# Antibody replacements against a GAF domain-containing protein

The target is a GAF domain-containing protein from a Verrucomicrobiota bacterium.

Target sequence: MQPVRANFLPHPELARRRPLLQDYLAELSRAITPANFLSISGAHVSQILQDMFQHVGADEGSIWLLDNPKTHLIVAYNSGPDAETIVGFKQPLTRGIVSMVAATEQPVVENQVFKNAEHSPNLDRITHKTTYAMMVVPFYILEHLHGVVSCVQLTSITSEDGRPVLVGNEPLGFERSDLDSFRKGIGVISQLIDFRLFKQALGWV

Starting Fv, numbered sequentially along each chain: VH: EVQLVESGGGLVKPGGSLRLSCAASGYTYSTYSMHWVRQAPGKGLEWIGYIHREIELSHYNEKFKTRFTISVDKAKNSAYLQMNSLRAEDTAVYYCTRTGRNTAYLAYWGQGTLVTVSS VL: DIQMTQSPSSLSASVGDRVTITCRASEDIIGFLAWYQQKPGKVPKLLIYDADILQTGVPSRFSGTGSGTDYTLTISSLQPEDVATYFCQQRYSPSPTFGQGTKLEIK

Modelled complex:
């Protein structure tokens, strides 16, 4: 039975407590780390992310969180088979397409990642994969930038210099409609996390 | 309600310097970038640069990069535009602006402050 | 930098007319385009972002279309309060640029 009178809209008694609630929500938001992200996000967020990446035609995707000094992005989640190796990977905000999106808050669609001078190949080298195409969007919790979400299309065939060998079965790339779906899905994830933080702050958990 | 208030404009001689301020109010939590845009009298809009308030990384229009500097003071919830080596063509209304929710587009604008550079 | 060229530079139209303003980018900006309205004596106001999404509070007579390098702002039935200068802006590159503006007047 759902509590019929529980709602999240302002109520006179909740309005009087709003400054303390806002301070506590800010504290909860700042306590989110790469290590606790999935735990705080909820039981189904991983499945929703995997479904969304599949829907937009990505091979896998990652959530990158800003560290506390806000000098690096750290992988907090990866949907692929190398997640154990990738989670915890740390990249300075001065390098990479994901870092550029964090700094500008401007989404990117790049269908020739290997030609993009902003791309940092360090993660590709660690996983022995080549990123062919990428979408990156900013990621918000309680309207604050907490990082970015990336999704990729990969290729396994590369030349000696690390460029993809284009043999006629290349990934299709991403279209604008894929970006629109991706942004919408990440928006839903952000809203779910906001809701869980709100429930925790009100003591409903 | 979100408010952006510019100050520090005025008359300055060529070669001089001026520091503009932008005080932000009306919100509790924000990751929004702060931008400076100018408009010469009777002319169009010209983007100067931005600073990301939380990351404190900045980026500039190459035209201004050597003479203009953008900074923030988180404690005062304010952004600044330091302008050096001013020229007559820098005469304009200077706006501070802020991005909107979940967009990188300029949704909020201050009322502007006039800078006049003349002998 | 990506150059943004608006057309026309100015126009006059009657109340009720359909008005079209165009904006051309010097390279493909894949829909990362905004339209701003600046009424006489006022500050600019965001109308449309991402080429075709209306900002909250903007009347439904305003619409945006376009892709690649060519974008269009349309006012379906011009109203007296729509007298303004309209600017496009690209946000595809880290250095956004504005078009030169289109001044719209009532006949």
């Amino acid at each position: 039975m759902q509590p019929v009178r529980a709602n999240f809209l302002p109520h006179p008694e909740l309005a009087r407590r709003r400054p303390l609630l806002q301070d506590y929500l800010a504290e909860l938001s700042r306590a989110i780390t790469p290590a606790n992200f999935l735990s705080i996000s909820g039981a189904h967020v991983s499945q929703i992310l995997q479904d969304m990446f599949q829907h937009v035609g990505a091979d896998e995707g990652s959530i990158w969180l800003l560290d506390n000094p806000k000098t690096h992005l750290i992988v907090a989640y990866n949907s692929g088979p190398d997640a154990e190796t990738i989670v915890g990977f740390k990249q300075p905000l001065t390098r990479g397409i994901v870092s550029m999106v964090a700094a500008t808050e401007q989404p990117v669609v790049e269908n020739q990642v290997f030609k993009n001078a902003e791309h940092s190949p360090n993660l590709d080298r660690i996983t022995h994969k080549t990123t062919y195409a990428m979408m990156v969007v900013p990621f918000y919790i309680l309207e604050h930038l907490h990082g970015v979400v990336s999704c990729v299309q990969l290729t396994s065939i590369t030349s000696e210099d690390g460029r993809p060998v284009l043999v006629g079965n290349e990934p299709l790339g991403f279209e604008r409609s894929d970006l629109d779906s991706f942004r919408k899905g990440i928006g839903v994830i952000s809203q779910l996390i906001d809701f869980r933080l709100f429930k925790q702050a009100l003591g409903w958990v | 309600e979100v408010q952006l208030v510019e100050s520090g404009g005025g008359l300055v001689k060529p070669g001089g310097s001026l520091r503009l301020s932008c005080a932000a109010s009306g919100y509790t939590y924000s990751t929004y970038s702060m931008h400076w845009v100018r408009q010469a009298p009777g002319k169009g809009l010209e983007w100067i640069g931005y600073i990301h308030r939380e990351i404190e990384l900045s980026h500039y229009n190459e035209k201004f990069k050597t003479r203009f500097t953008i900074s923030v003071d988180k404690a005062k919830n304010s952004a600044y535009l330091q302008m050096n080596s001013l020229r007559a063509e820098d005469t304009a209304v200077y706006y501070c602006t802020r991005t909107g929710r979940n967009t990188a587009y300029l949704a909020y604008w201050g009322q502007g402050t006039l800078v006049t550079v003349s002998s | 930098d990506i150059q943004m060229t608006q057309s026309p530079s100015s126009l006059s139209a009657s109340v009720g007319d359909r008005v079209t303003i165009t904006c051309r980018a010097s390279e493909d900006i894949i829909g990362f385009l905004a339209w701003y309205q600046q009424k006489p004596g006022k500050v600019p106001k965001l109308l449309i972002y991402d080429a075709d999404i209306l900002q909250t509070g903007v009347p439904s007579r305003f619409s945006g279309t376009g892709s690649g390098t060519d974008y269009t702002l349309t006012i379906s039935s011009l109203q007296p309060e729509d007298v303004a200068t309209y600017f496009c802006q690209q946000r595809y590159s880290p250095s956004p640029t504005f078009g030169q503006g289109t001044k719209l007047e009532i006949k």

All structures and binding effects here are computed, and none has been measured.

## Design 1

Problem: How does VH Y32->N, in CDR-H1, compare with the start?

Solution: Predicted binding is reduced. The tyrosine only grazes target E105 and E143, yet with asparagine the complex cannot be modeled reliably. Such faint contacts do not explain the loss.

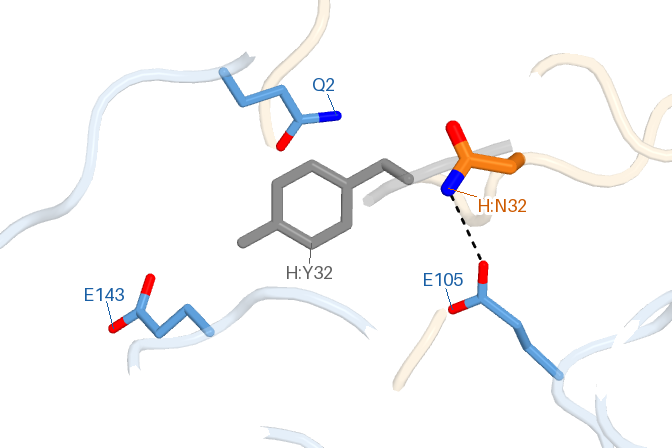
VH Y32->N near target E105 and E143, with the old side chain gray, the new one orange and target residues blue. Each close-up shows one of several predicted models, with close polar atoms joined by dashes; some don't hold up in repeat predictions, and the text doesn't count them.

## Design 2

Problem: What happens with VH T28->N/I55->W/R101->Y, one replacement per heavy-chain loop?

Solution: Predicted affinity is far lower, with no dependable binding arrangement. VH T28 has little contact to lose, but I55 packs against target L93 and R101 forms a salt bridge with target E143. Added bulk or lost charge could each be responsible.

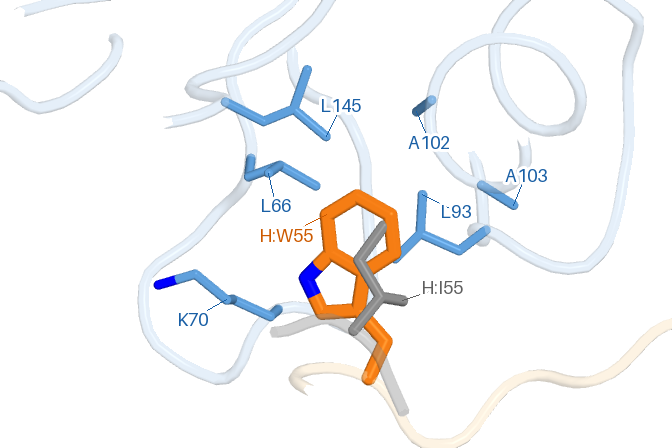
VH I55->W near target K70, L93 and A103.

## Design 3

Problem: What does VH H52->N do in CDR-H2?

Solution: The calculation favors it, making this the running best. Histidine packs against and hydrogen-bonds to target E105. Asparagine keeps that bond and adds bonds to the backbone of target A102 and A103, suggesting that a compact amide fits this helix end better.

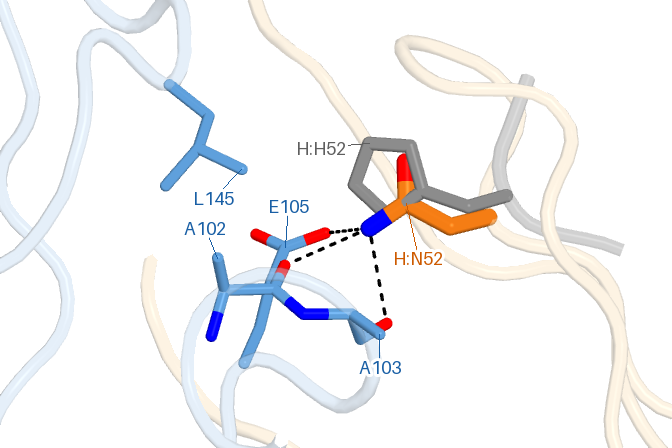
VH H52->N near target A102, A103 and E105.

## Design 4

Problem: How does VL P94->F, in CDR-L3, fare?

Solution: Predicted affinity is higher, and F94 joins VH N52 in the running best. Proline packs only against target M100, whereas phenylalanine also reaches T104 and V108. Covering this largely nonpolar patch apparently outweighs contacts lost by VH Y29 and S30.

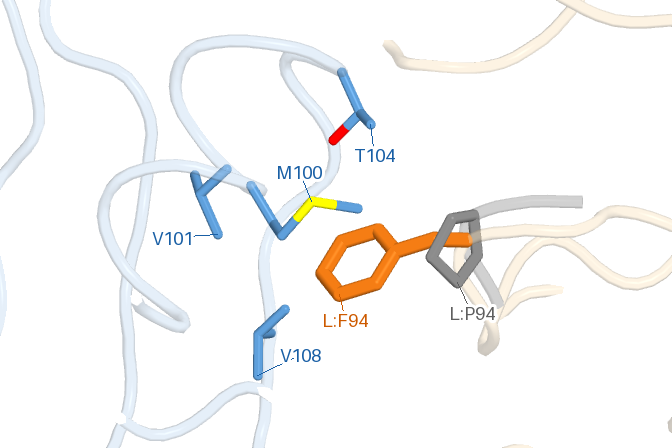
VL P94->F near target M100, T104 and V108.

## Design 5

Problem: What follows from VH N52->F/I55->F with VL F94->Y?

Solution: The design is far less likely to bind, by the model, which finds no convincing complex. Phenylalanine cannot make the side-chain bond from VH N52 to the target A103 backbone. A ring at VH 55 may also crowd target L66, K70, L93 and A103, where isoleucine fits, though no replacement is isolated.

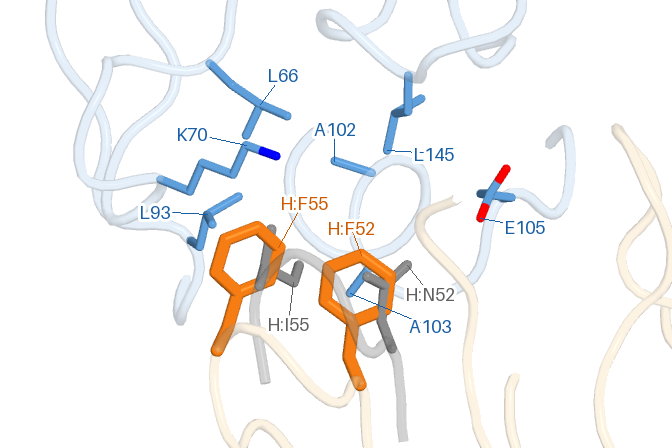
VH N52->F/I55->F near target K70, L93 and A103.

## Design 6

Problem: How does VH N102->Y with VL F32->Y/Y92->V compare?

Solution: It is disfavored by the calculation. CDR-H3 position 102 loses its backbone hydrogen bond with target R183. In CDR-L1, tyrosine 32 keeps the packing on target L179 but loses Q106 and P107. VL 92 makes little contact either way, and VL D50 loses its salt bridge to target R176.

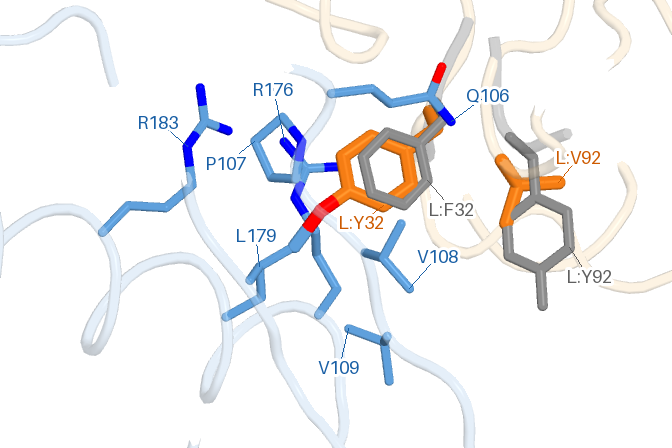
VL F32->Y/Y92->V near target Q106, P107, V109 and L179.

## Design 7

Problem: What is the effect of VH S33->M/E54->Q/R101->S?

Solution: Predicted binding is greatly reduced. M33 packs on target T104 but gives up the serine's hydrogen bonds to target A103 and E105. The salt bridges from VH 54 to target K70 and VH 101 to target E143 also vanish. These polar losses plausibly add up.

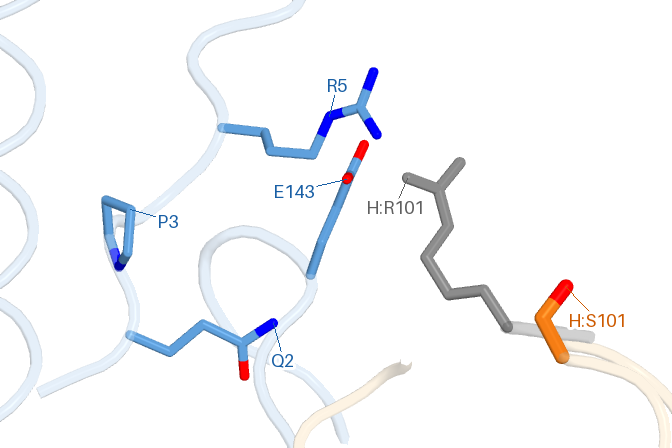
VH R101->S near target R5 and E143.

## Design 8

Problem: Where does VH Y32->N/N52->H with VL F94->V land?

Solution: Predicted affinity is lower. VH N32 and H52 both hydrogen-bond to target E105, but position 52 loses its bond to the target A103 backbone. VL V94 reaches only target M100. This largely undoes the earlier gains, which probably accounts for the decline.

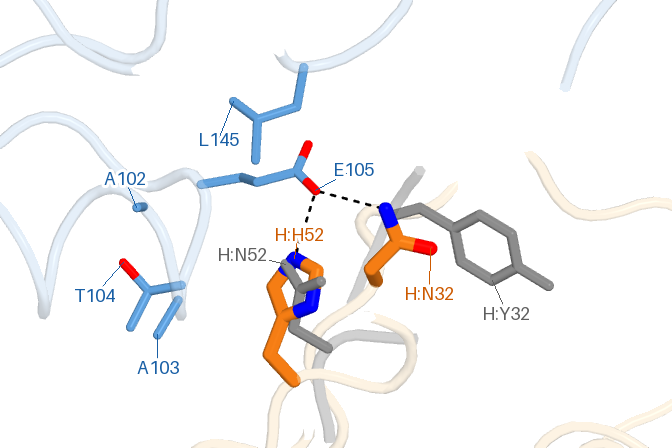
VH Y32->N/N52->H near target A103 and E105.

## Design 9

Problem: What comes of VH E54->Q/N102->Y with VL F94->Y?

Solution: The model makes binding less likely. VH Q54 trades the salt bridge with target K70 for a hydrogen bond to the target L145 backbone. VH Y102 exchanges its bond with target R183 for packing on P3, Y140 and E143. VL Y94 meets target M100 and E118 but leaves T104 and V108. Together, the new contacts seem not to repay the old.

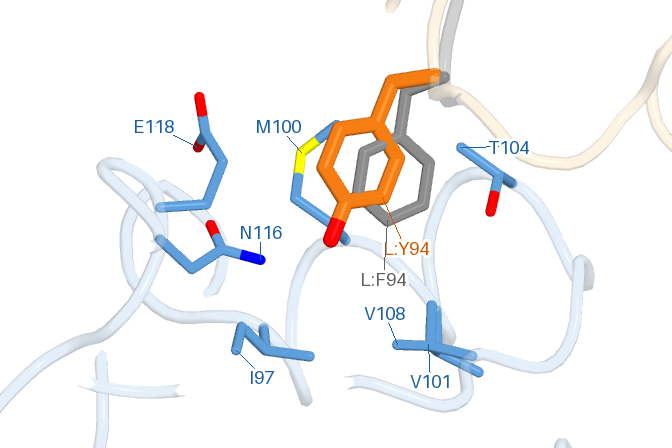
VL F94->Y near target M100, V108 and E118.

## Design 10

Problem: How does VH L57->I/R101->N with VL F32->N perform?

Solution: The calculation strongly disfavors it and cannot place the antibody with confidence. The replacements reshape the leucine against target A103, remove the charge facing target E143, and take the ring away from target Q106, P107 and L179. Their separate costs are unknown.

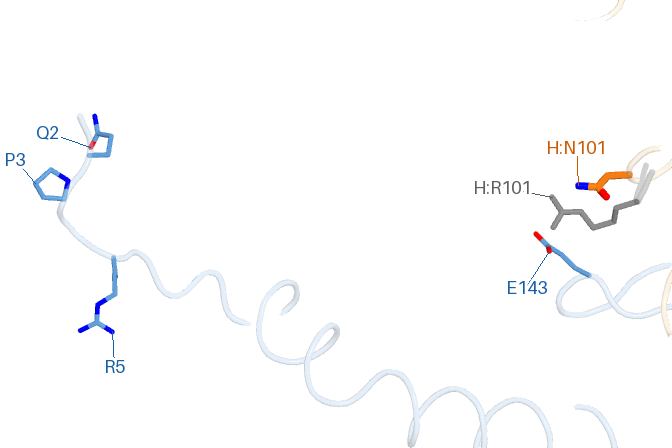
VH R101->N near target R5 and E143.

## Design 11

Problem: What does VH E54->R do alone?

Solution: Predicted affinity falls sharply, and no reliable complex emerges. Glutamate pairs with target K70, so arginine probably turns attraction into repulsion.

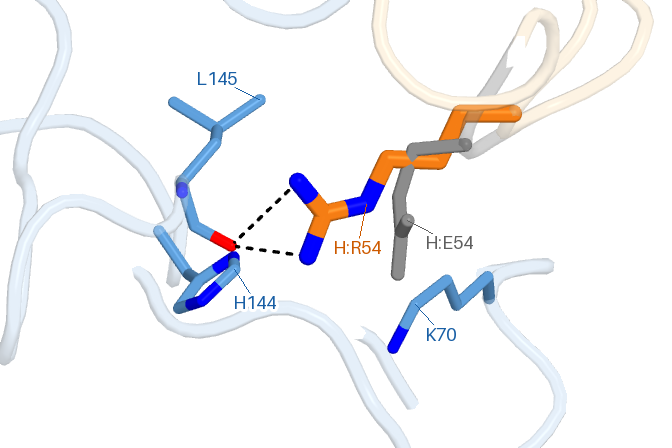
VH E54->R near target K70.

## Design 12

Problem: What results from VH I55->L/A104->N with VL G31->E?

Solution: Predicted binding is improved, and all three enter the running best. In CDR-H3, alanine only packs on target Q106, while asparagine also reaches P107 and hydrogen-bonds to the E105 backbone. VL E31 keeps glycine's backbone bond with target R176 and adds packing against it. VH L55 retains target K70 and L93 but loses L66 and A103. The credit cannot be divided.

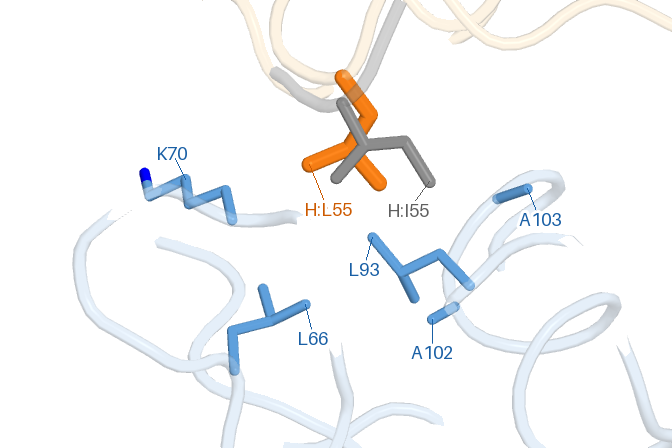
VH I55->L near target K70 and L93.

## Design 13

Problem: How does VL F94->Y fare alone?

Solution: Predicted affinity is lower. Phenylalanine now packs against target M100, V101, V108 and E118. Tyrosine loses V101, and VH H59 loses contact with target M100. The hydroxyl may prevent the ring from settling into this mostly nonpolar site.

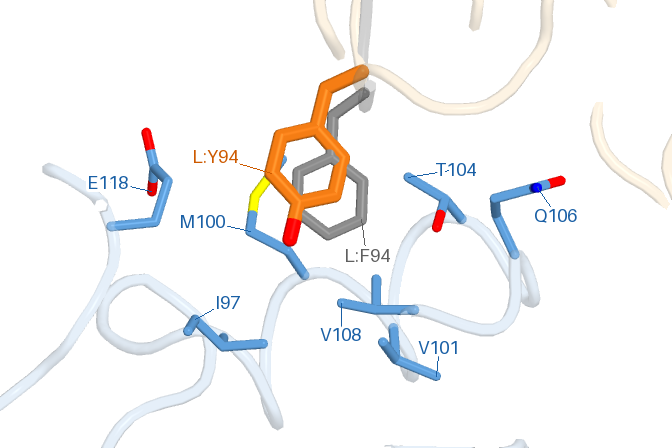
VL F94->Y near target M100, V101, V108 and E118.

## Design 14

Problem: What does VH E54->R do with L55 now beside it?

Solution: The design is much less likely to bind, by the model. Arginine sits close to the positive target K70, where glutamate forms a salt bridge, supporting repulsion as the cause.

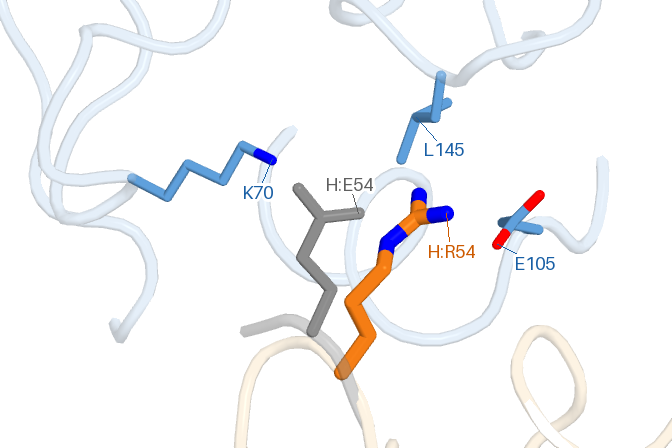
VH E54->R near target K70 and L145.

## Design 15

Problem: What happens with VL F94->E?

Solution: Predicted binding is greatly reduced. Glutamate keeps target M100, loses V101 and V108, and brings negative charge close to target E118. Poorer packing and repulsion probably both contribute.

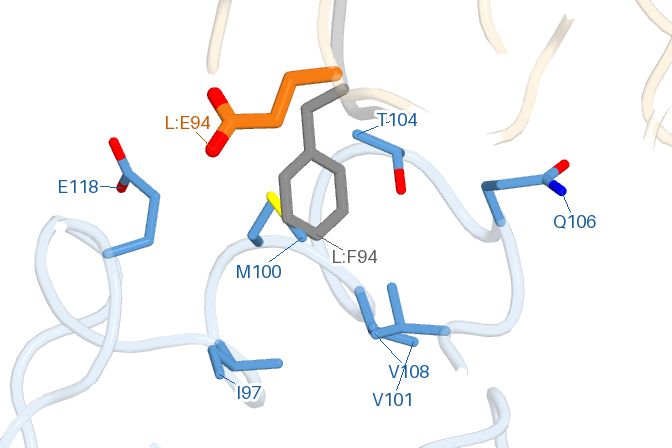
VL F94->E near target M100, V108 and E118.

## Design 16

Problem: How does VL I30->T/E31->P/F32->P, in CDR-L1, compare?

Solution: It is strongly disfavored by the calculation, and the binding arrangement becomes uncertain. The original residues cover target P107, V109, R176 and L179, with backbone hydrogen bonds to R176. The replacements remove nonpolar surface, and consecutive prolines may distort the loop.

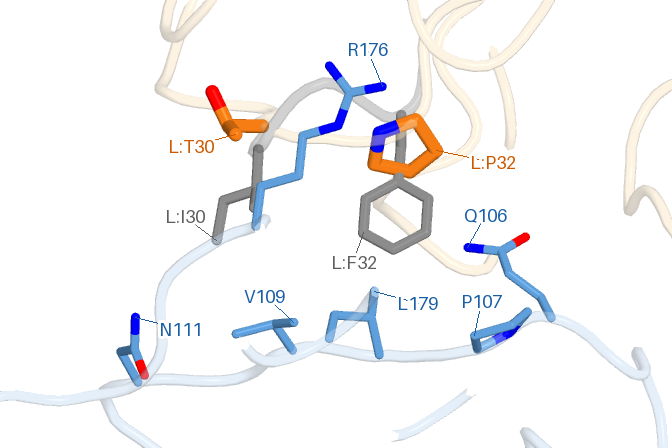
VL I30->T/F32->P near target P107, V109, R176 and L179.

## What the predictions favor

Design 12 is the overall best, with a confidently modeled interface and far higher predicted affinity than the start. It carries VH H52->N/I55->L/A104->N and VL G31->E/P94->F.

Final sequence: VH: EVQLVESGGGLVKPGGSLRLSCAASGYTYSTYSMHWVRQAPGKGLEWIGYINRELELSHYNEKFKTRFTISVDKAKNSAYLQMNSLRAEDTAVYYCTRTGRNTNYLAYWGQGTLVTVSS VL: DIQMTQSPSSLSASVGDRVTITCRASEDIIEFLAWYQQKPGKVPKLLIYDADILQTGVPSRFSGTGSGTDYTLTISSLQPEDVATYFCQQRYSFSPTFGQGTKLEIK

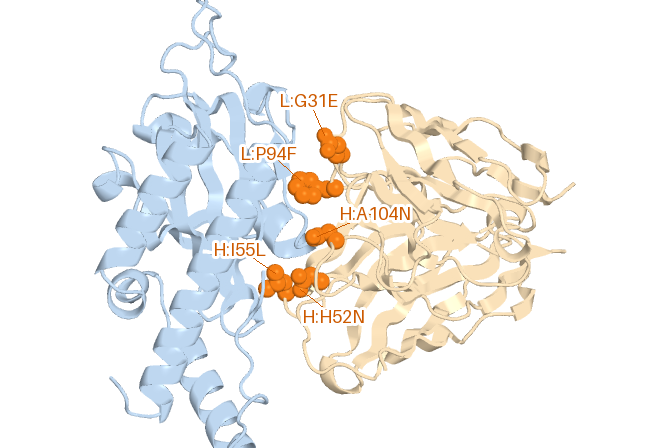
The final complex, with the target pale blue, the binder pale orange and side chains that differ from the start as orange spheres.

The clearest preferences come from single replacements. The predictions favor phenylalanine at VL 94 against target M100, V101 and V108, asparagine at VH 52 for the target A103 backbone, and glutamate at VH 54 opposite target K70. They disfavor tyrosine or glutamate at VL 94, arginine at VH 54 and asparagine at VH 32.

Combined replacements give less certain support to aliphatic residues at VH 55 and 57 against target L93, and to small polar residues at VH 33 and 104 for the target backbone. They also favor keeping VL I30, E31 and F32 over target P107, V109, R176 and L179, while VL D50 pairs with target R176 and R183. Rings at VH 55, prolines at VL 31 and 32, and substitutes for VH R101 appear only in disfavored combinations, although R101 is not among the final design's main contacts.